# Shaping a minibinder against a Nocardia dehydratase

The target is hydroxymyristoyl-ACP dehydratase from Nocardia, or possibly one domain of it. Its binding site combines a helix, beta strands and nearby loops, with hydrophobic side chains lying among charged ones.

Target sequence: MTTFHTAPPSAATMGAPAFDRVVAIEPGVSAVAHLNVTGTLPLFATHFPRYPVLPGVLLIESALALARLAAGEPGLRLRHATRLRFRRFVVPGDQVELTVTALTDEDGHAASNRWRFEALVAGEPAASIASLTMA

Starting minibinder, 71 residues: PFREVRVTLDDGSRLRIRLEDRETLEASIDSRDVRYIALFSDDPDGDYVDVYELGNSERPLRVIPISEFLP

Backbone model:
């Protein structure tokens, strides 16, 4: 019997709206996931109904969820984020490729648990966070 | 630079919001965790800062016109 947790969880089923499918994980180093943006998300009914745009906060939620997964630490919480940039709107029909990558400081310690986040749509930058500090 | 905007939420939480190059600053009353986040929002009728509770981000708790952040 396969337990519920023997495969990477789908973000769409485990904690919408974080992500739908985990593409790759290197524990403690990086993770890549996909988020498929659908027009049926409840937020589109109340937020720009004629121009549905994914709020940037959901990409931040996705970054946090993916960083927790990459770290293997589901209890990590955001402490600080720097250089948050939104470069294009994300709309229904888009697939977002989400990537978190562990940062190391100059002396090489990883105790700060810091991550770079990037979100791409069709290879084009949509959002980034230079540093997510979690603990 | 923008000025600080102070917001009291329905649960009594008080936030101080500063915007610097679309970075967010947030205060949590009883925690070192970032519970709330403020993001720039560009919609057809103007520019706003939306305040979200992380983990419950389907709709903003507050929508603040950008003019409140200008000197």
């Amino acid at each position: 019997m396969t337990t519920f947790h023997t495969a990477p969880p789908s973000a769409a089923t485990m904690g919408a709206p974080a992500f739908d499918r985990v593409v790759a994980i290197e524990p403690g180093v990086s993770a890549v996931a996909h988020l498929n943006v659908t027009g049926t998300l409840p937020l589109f009914a109340t937020h720009f109904p004629r121009y549905p745009v994914l709020p940037g906060v959901l990409l931040i939620e996705s970054a946090l969820a993916l960083a927790r997964l990459a770290a293997g630490e589901p209890g990590l919480r955001l402490r600080h984020a720097t250089r948050l940039r939104f470069r294009r709107f994300v709309v229904p029909g888009d697939q977002v490729e989400l990537t978190v990558t562990a940062l190391t400081d100059e002396d090489g310690h990883a105790a700060s648990n810091r991550w770079r986040f990037e979100a791409l749509v069709a290879g084009e930058p949509a959002a980034s966070i230079a540093s997510l500090t979690m603990a | 630079p923008f000025r600080e905007v102070r917001v009291t939420l329905d649960d009594g939480s008080r936030l101080r919001i500063r915007l610097e190059d679309r970075e967010t600053l947030e205060a949590s009353i009883d925690s070192r965790d970032v519970r709330y986040i403020a993001l720039f929002s560009d919609d057809p009728d103007g520019d706003y800062v939306d305040v979200y509770e992380l983990g419950n981000s389907e709709r903003p708790l507050r929508v603040i016109p950008i003019s409140e952040f200008l000197p």

All structures and binding effects described here come from computation rather than measurement. Each candidate adds binder mutations to the current lead, meaning the best design so far.

## 1. E53L/S57F

E53L/S57F is predicted to weaken binding. Binder Ser57, in a loop, rests against target Val57 and hydrogen-bonds to target Glu61, which binder Glu53 in strand 5 only grazes. Phenylalanine cannot keep that bond, a plausible cost, but the candidate has no reliable pose and neither mutation is tested alone.

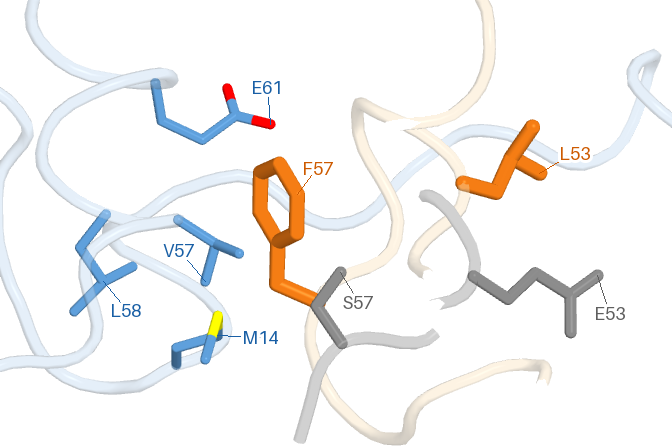
E53L/S57F, with old side chains gray, new ones orange, and target Met14, Val57, Leu58 and Glu61 blue. In every panel, a dashed line is a polar contact in that particular model; the text follows the consensus of the predictions, so the two can differ.

## 2. Y52I

The Y52I variant shows reduced predicted binding. Binder Tyr52, in strand 5, lies against Val57 of the target helix; with isoleucine, the binder's placement becomes uncertain. Hydrophobicity alone seems insufficient, perhaps because a shorter, branched side chain lacks the ring's reach.

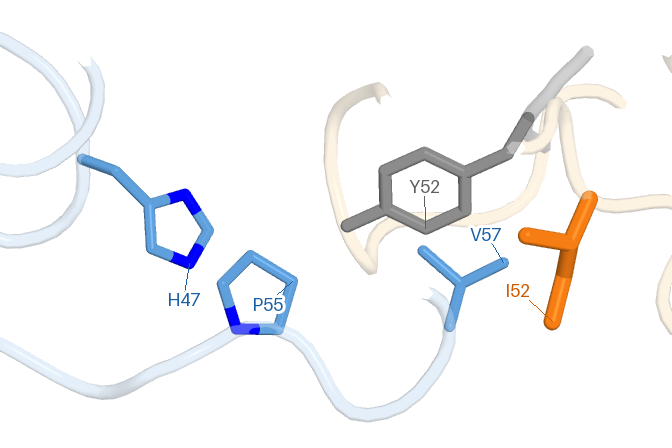
Y52I beside target His47, Pro55 and Val57.

## 3. V34F/S41F

V34F/S41F performs worse than the current lead in the predictions. Binder loop residue Val34 contacts target Leu78 and Arg79 and shares a backbone hydrogen bond with Leu78, while binder Ser41 in strand 4 has no lasting contact. No convincing complex emerges, and either bulky ring could be responsible.

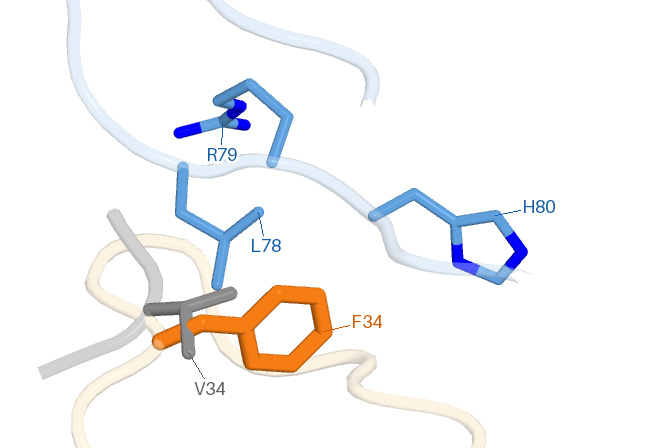
V34F beside target Leu78, Arg79 and His80.

## 4. D43F/S57Y

D43F/S57Y is expected to weaken binding, and its pose is uncertain. Binder loop residue Asp43 only brushes target Phe48, whereas binder Ser57 engages target Val57 and Glu61. A second setback with an aromatic residue at binder position 57 suggests limited room, although both involve another mutation.

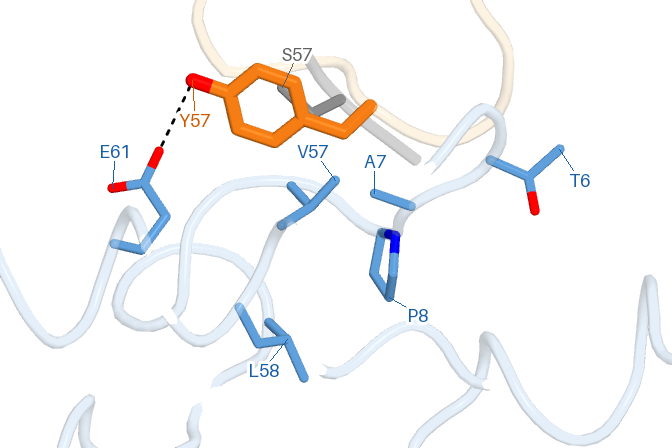
S57Y with target residues including Val57, Leu58 and Glu61.

## 5. E26S

The E26S variant shows improved predicted binding and becomes the current lead. Neither residue at this strand 3 position contacts the target steadily. Instead the pose shifts, and binder Asp42 gains packing against target His47 and Phe48 and a hydrogen bond to the backbone of target Gly56. The benefit appears indirect: removing a long, charged side chain may let the binder settle differently.

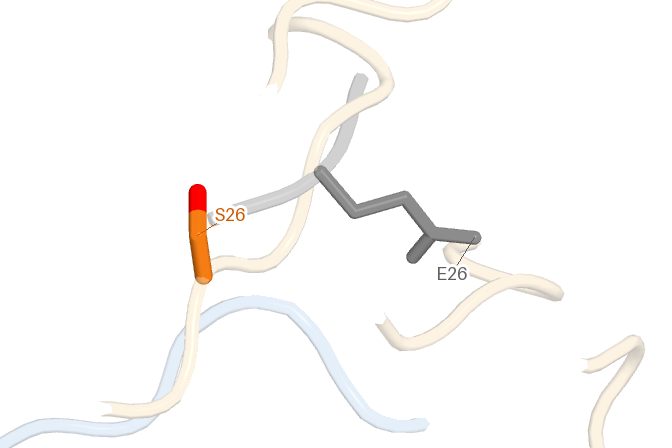
E26S, with the old binder overlaid on the new pose and no target residue close enough to draw.

## 6. D42N/E53R

D42N/E53R is predicted to perform worse than the current lead. Binder loop residue Asp42 hydrogen-bonds to target His47 and the Gly56 backbone, but neutral asparagine keeps no stable contact. Binder position 53 grazes target Glu61 with either charge, and binder Thr24 gains contact with target Leu84. The lost bonds may contribute, but so may the charge reversal.

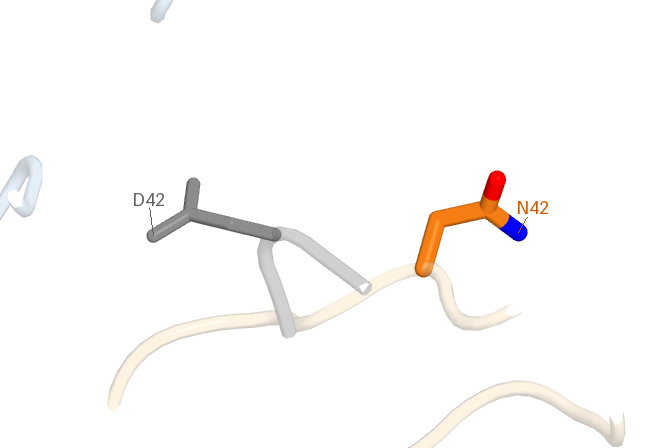
D42N, with the old binder overlaid on the new pose and no target residue within drawing range.

## 7. A27V/V34P

A27V/V34P greatly weakens predicted binding, leaving no dependable pose. Binder Ala27 in strand 3 only skims target Arg79 and His80, while binder Val34 pairs its backbone with target Leu78. Proline lacks an amide hydrogen and restricts backbone shape, so it may disrupt that pairing.

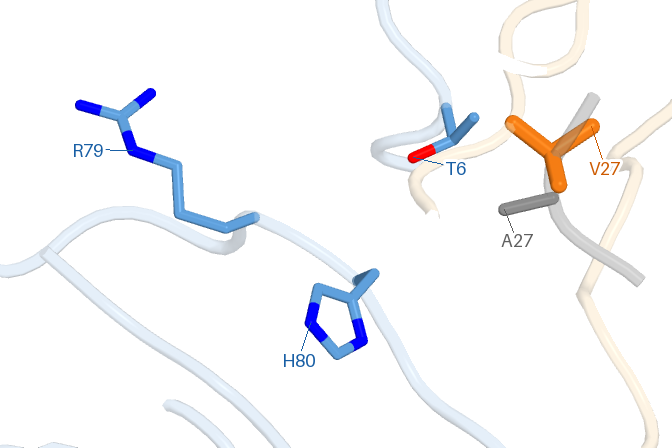
A27V near target Thr6, Arg79 and His80.

## 8. Y52E

The Y52E variant shows sharply reduced binding in the model and cannot be placed reliably. Glutamate replaces the ring that covers target Val57. A carboxylate is costly to bury against a nonpolar surface, which probably compounds the loss of aromatic packing.

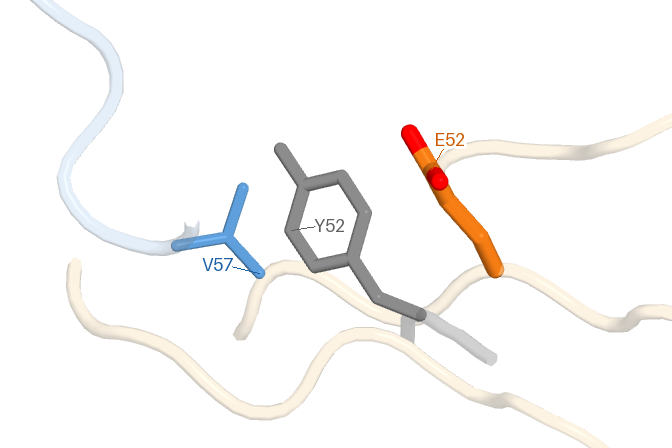
Y52E overlaid on the earlier pose, beside target Val57.

## 9. A27Y/D42S

A27Y/D42S is predicted to perform on par with the current lead and is not kept. Binder Tyr27 reaches target Ala81, and binder Leu39 gains target Phe86. Meanwhile, binder Ser42 loses the aspartate's contacts, and its neighbours Asp43 and Pro44 leave target Phe48. Gains and losses may cancel, so Asp42 is apparently not indispensable.

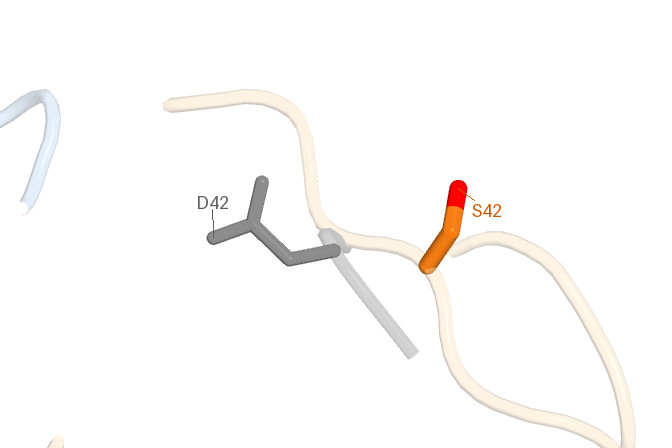
D42S, with the old binder overlaid on the new pose and no target residue near enough to show.

## 10. S31E

S31E leaves predicted binding about unchanged, so the current lead stays. Neither side chain at this loop position holds a target contact. Elsewhere, binder Glu20 and Thr24 meet target Arg83, the former through a salt bridge, while packing against target Ile60 and Phe48 is reduced, perhaps offsetting the gain.

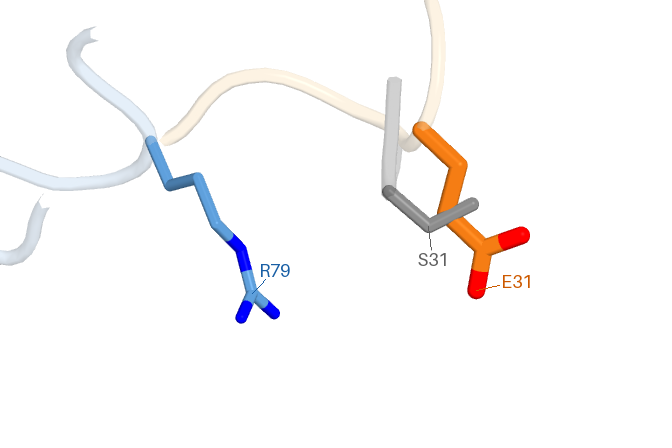
S31E near target Arg79.

## 11. E23Q

The E23Q variant shows greatly reduced predicted binding, with no trustworthy pose. Binder loop residue Glu23 only lightly touches target Arg83, Leu84 and Arg85, so direct contacts do not explain so large an effect. Since glutamine keeps the size but removes the charge, attraction to the two arginines may matter.

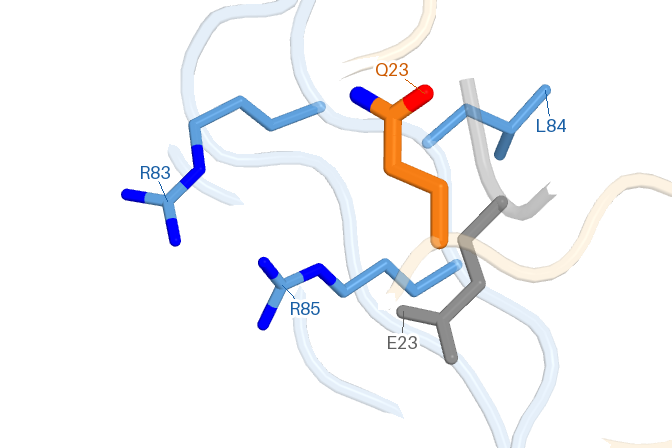
E23Q beside target Arg83, Leu84 and Arg85.

## 12. S31A/Y52R

S31A/Y52R performs far worse than the current lead in the model, and its placement is unresolved. Binder Ser31 has no persistent contact to lose, whereas binder Tyr52 covers target Val57. Arginine is the likelier cause, given the earlier tyrosine replacements, though it is not isolated here.

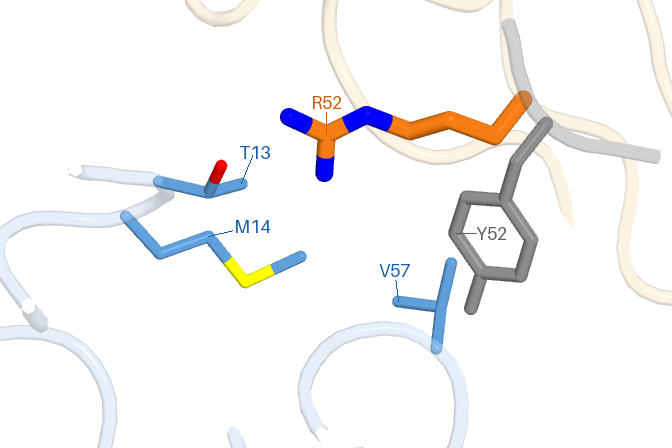
Y52R overlaid on the earlier pose, near target Thr13, Met14 and Val57.

## 13. L54V

L54V is predicted to weaken binding severely. Binder loop residue Leu54 touches both Glu61 in the target helix and Leu78 in a target strand. Valine yields no credible pose; although hydrophobic, it may be too short, or its branching may suit the loop poorly.

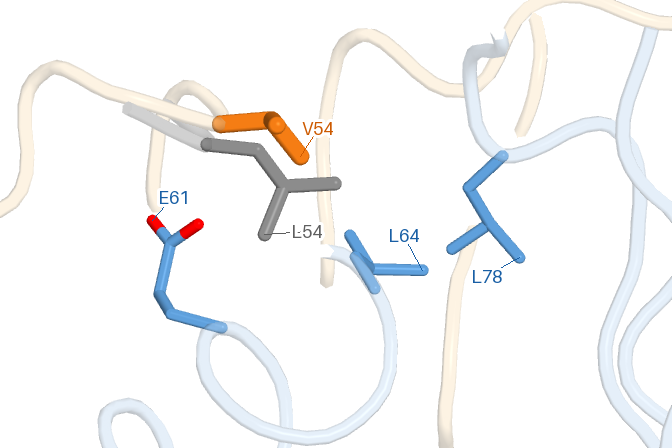
L54V overlaid on the earlier pose, with target Glu61, Leu64 and Leu78.

## 14. L39M/Y52D

The L39M/Y52D variant shows much lower computed binding and no well-defined pose. Binder Leu39, in strand 4, and Tyr52 both rest on target Val57. Methionine remains nonpolar, whereas aspartate is short and charged, so losing the ring could account for the result. The effect of methionine alone is unknown.

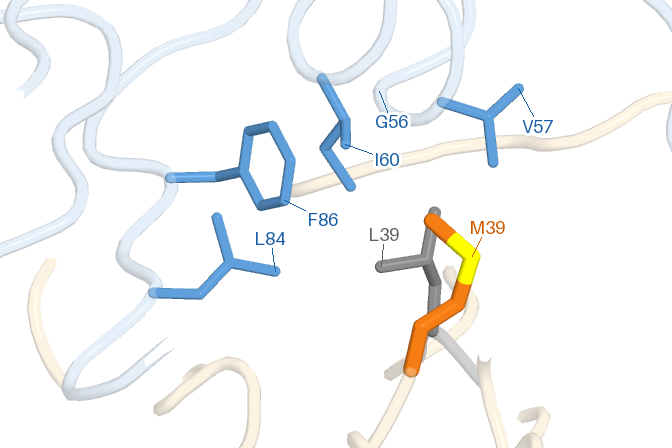
L39M among target Gly56, Val57, Ile60, Leu84 and Phe86.

## 15. L54N/G55Q

L54N/G55Q is expected to perform far worse than the current lead, and no reliable complex forms in the model. Polar asparagine replaces the leucine lying against target Glu61 and Leu78. Binder Gly55 hydrogen-bonds through its backbone to target Glu61, and glutamine may disfavor the loop shape this requires. Either change could be costly.

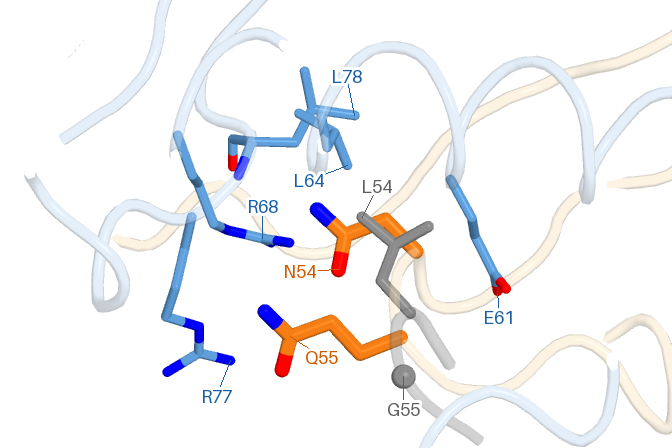
L54N/G55Q near target Glu61, Leu64, Arg68, Arg77 and Leu78.

## 16. D33T/S57T

D33T/S57T leaves modelled binding essentially unchanged and is not carried forward. Binder loop position 33 loses its salt bridge to target Arg77 but still lies against it. Binder Thr57 contacts target Val57 and Glu61 without serine's hydrogen bond. Neither polar interaction seems essential when compact replacements preserve packing.

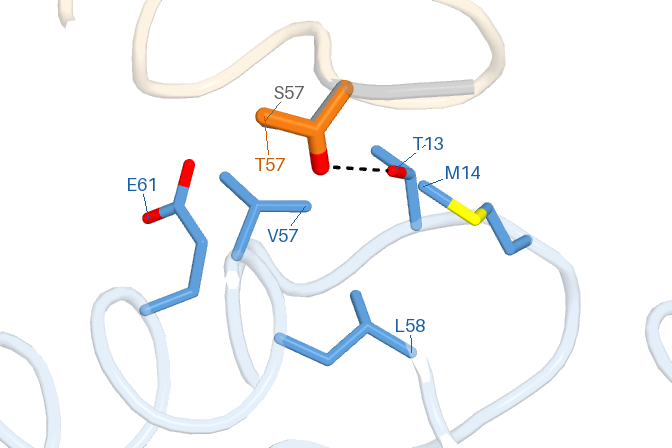
S57T with target Thr13, Met14, Val57, Leu58 and Glu61.

## 17. S31R/R35E

The S31R/R35E variant shows greatly improved predicted binding and becomes the current lead. Binder Arg35, in strand 4, has no stable contact, but glutamate forms a salt bridge with target Arg68, lies against target Arg77 and Leu78, and hydrogen-bonds to the Leu78 backbone. Binder Arg31 merely brushes target Arg79.

Elsewhere, contacts with target Arg83 appear, while some packing on target Ile60, Phe48 and Leu78 is lost. Matching an acid to this arginine-rich patch is the likeliest explanation, although R35E is not tested alone.

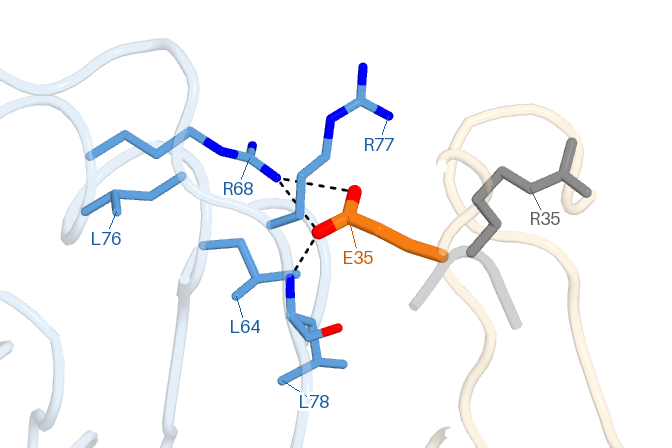
R35E among target Leu64, Arg68, Leu76, Arg77 and Leu78.

## 18. A27V/R31A

A27V/R31A performs better than the current lead in the predictions and replaces it. Binder position 27 keeps its backbone hydrogen bond with target Ala81, and position 31 still grazes target Arg79. Binder Ile37 regains target Ile60, while binder Glu20 loses its salt bridge to target Arg83 and binder Glu35 its packing on target Leu78.

These contacts do not clearly explain the gain. Valine's preference for strands may help, as may removing a positive charge near target Arg79. The result also points to proline as the likelier problem in candidate 7.

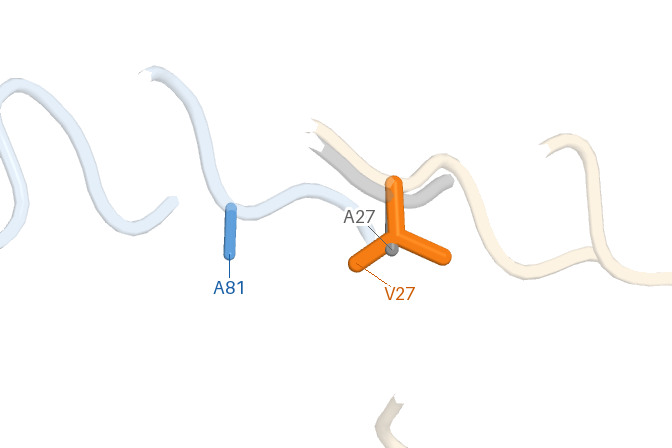
A27V beside target Ala81.

## The resulting design

The best design overall carries E26S/A27V/S31A/R35E and is predicted to bind far better than the start, with a confidently modelled interface.

Final sequence: PFREVRVTLDDGSRLRIRLEDRETLSVSIDARDVEYIALFSDDPDGDYVDVYELGNSERPLRVIPISEFLP

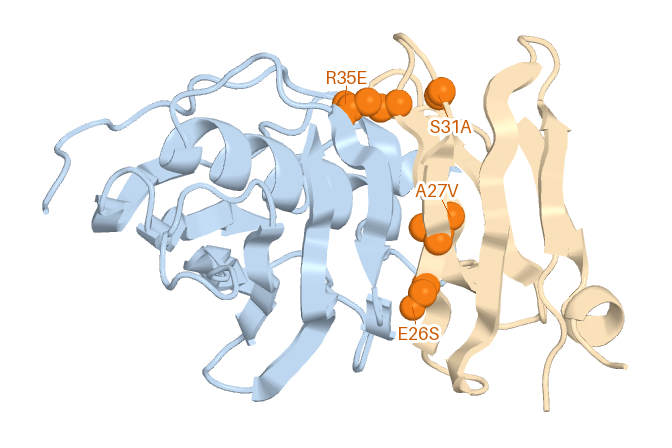
The final complex, with the target pale blue, the binder pale orange, and side chains that differ from the start as orange spheres.

## What this target wants

The predictions favor a binder whose strand 3 pairs with the target backbone: binder Leu25, Val27 and Ile29 hydrogen-bond along the stretch from target Arg79 to Leu84. At binder position 26, serine is preferred to glutamate, and in the final model it bonds to the backbone of target Arg83.

Beside this strand, they favor nonpolar packing. Binder Ile37 and Leu39 together cover target Val57, Ile60, Leu78, Leu84 and Phe86. Tyrosine at binder position 52 and leucine at 54 outperform every replacement tried. Binder Gly55 and a small residue at 57, serine or threonine, fit against target Glu61.

Acids are favored facing the target's arginines, with binder Glu23 at target Arg85 and binder Glu35 at target Arg68. Binder Asp42 adds a bond to target His47 that appears useful but replaceable.

The predictions argue against neutralizing binder Glu23, removing the Tyr52 ring or shortening Leu54. On the weaker evidence of paired mutations, they also discourage proline or phenylalanine at binder position 34 and aromatic residues at 57.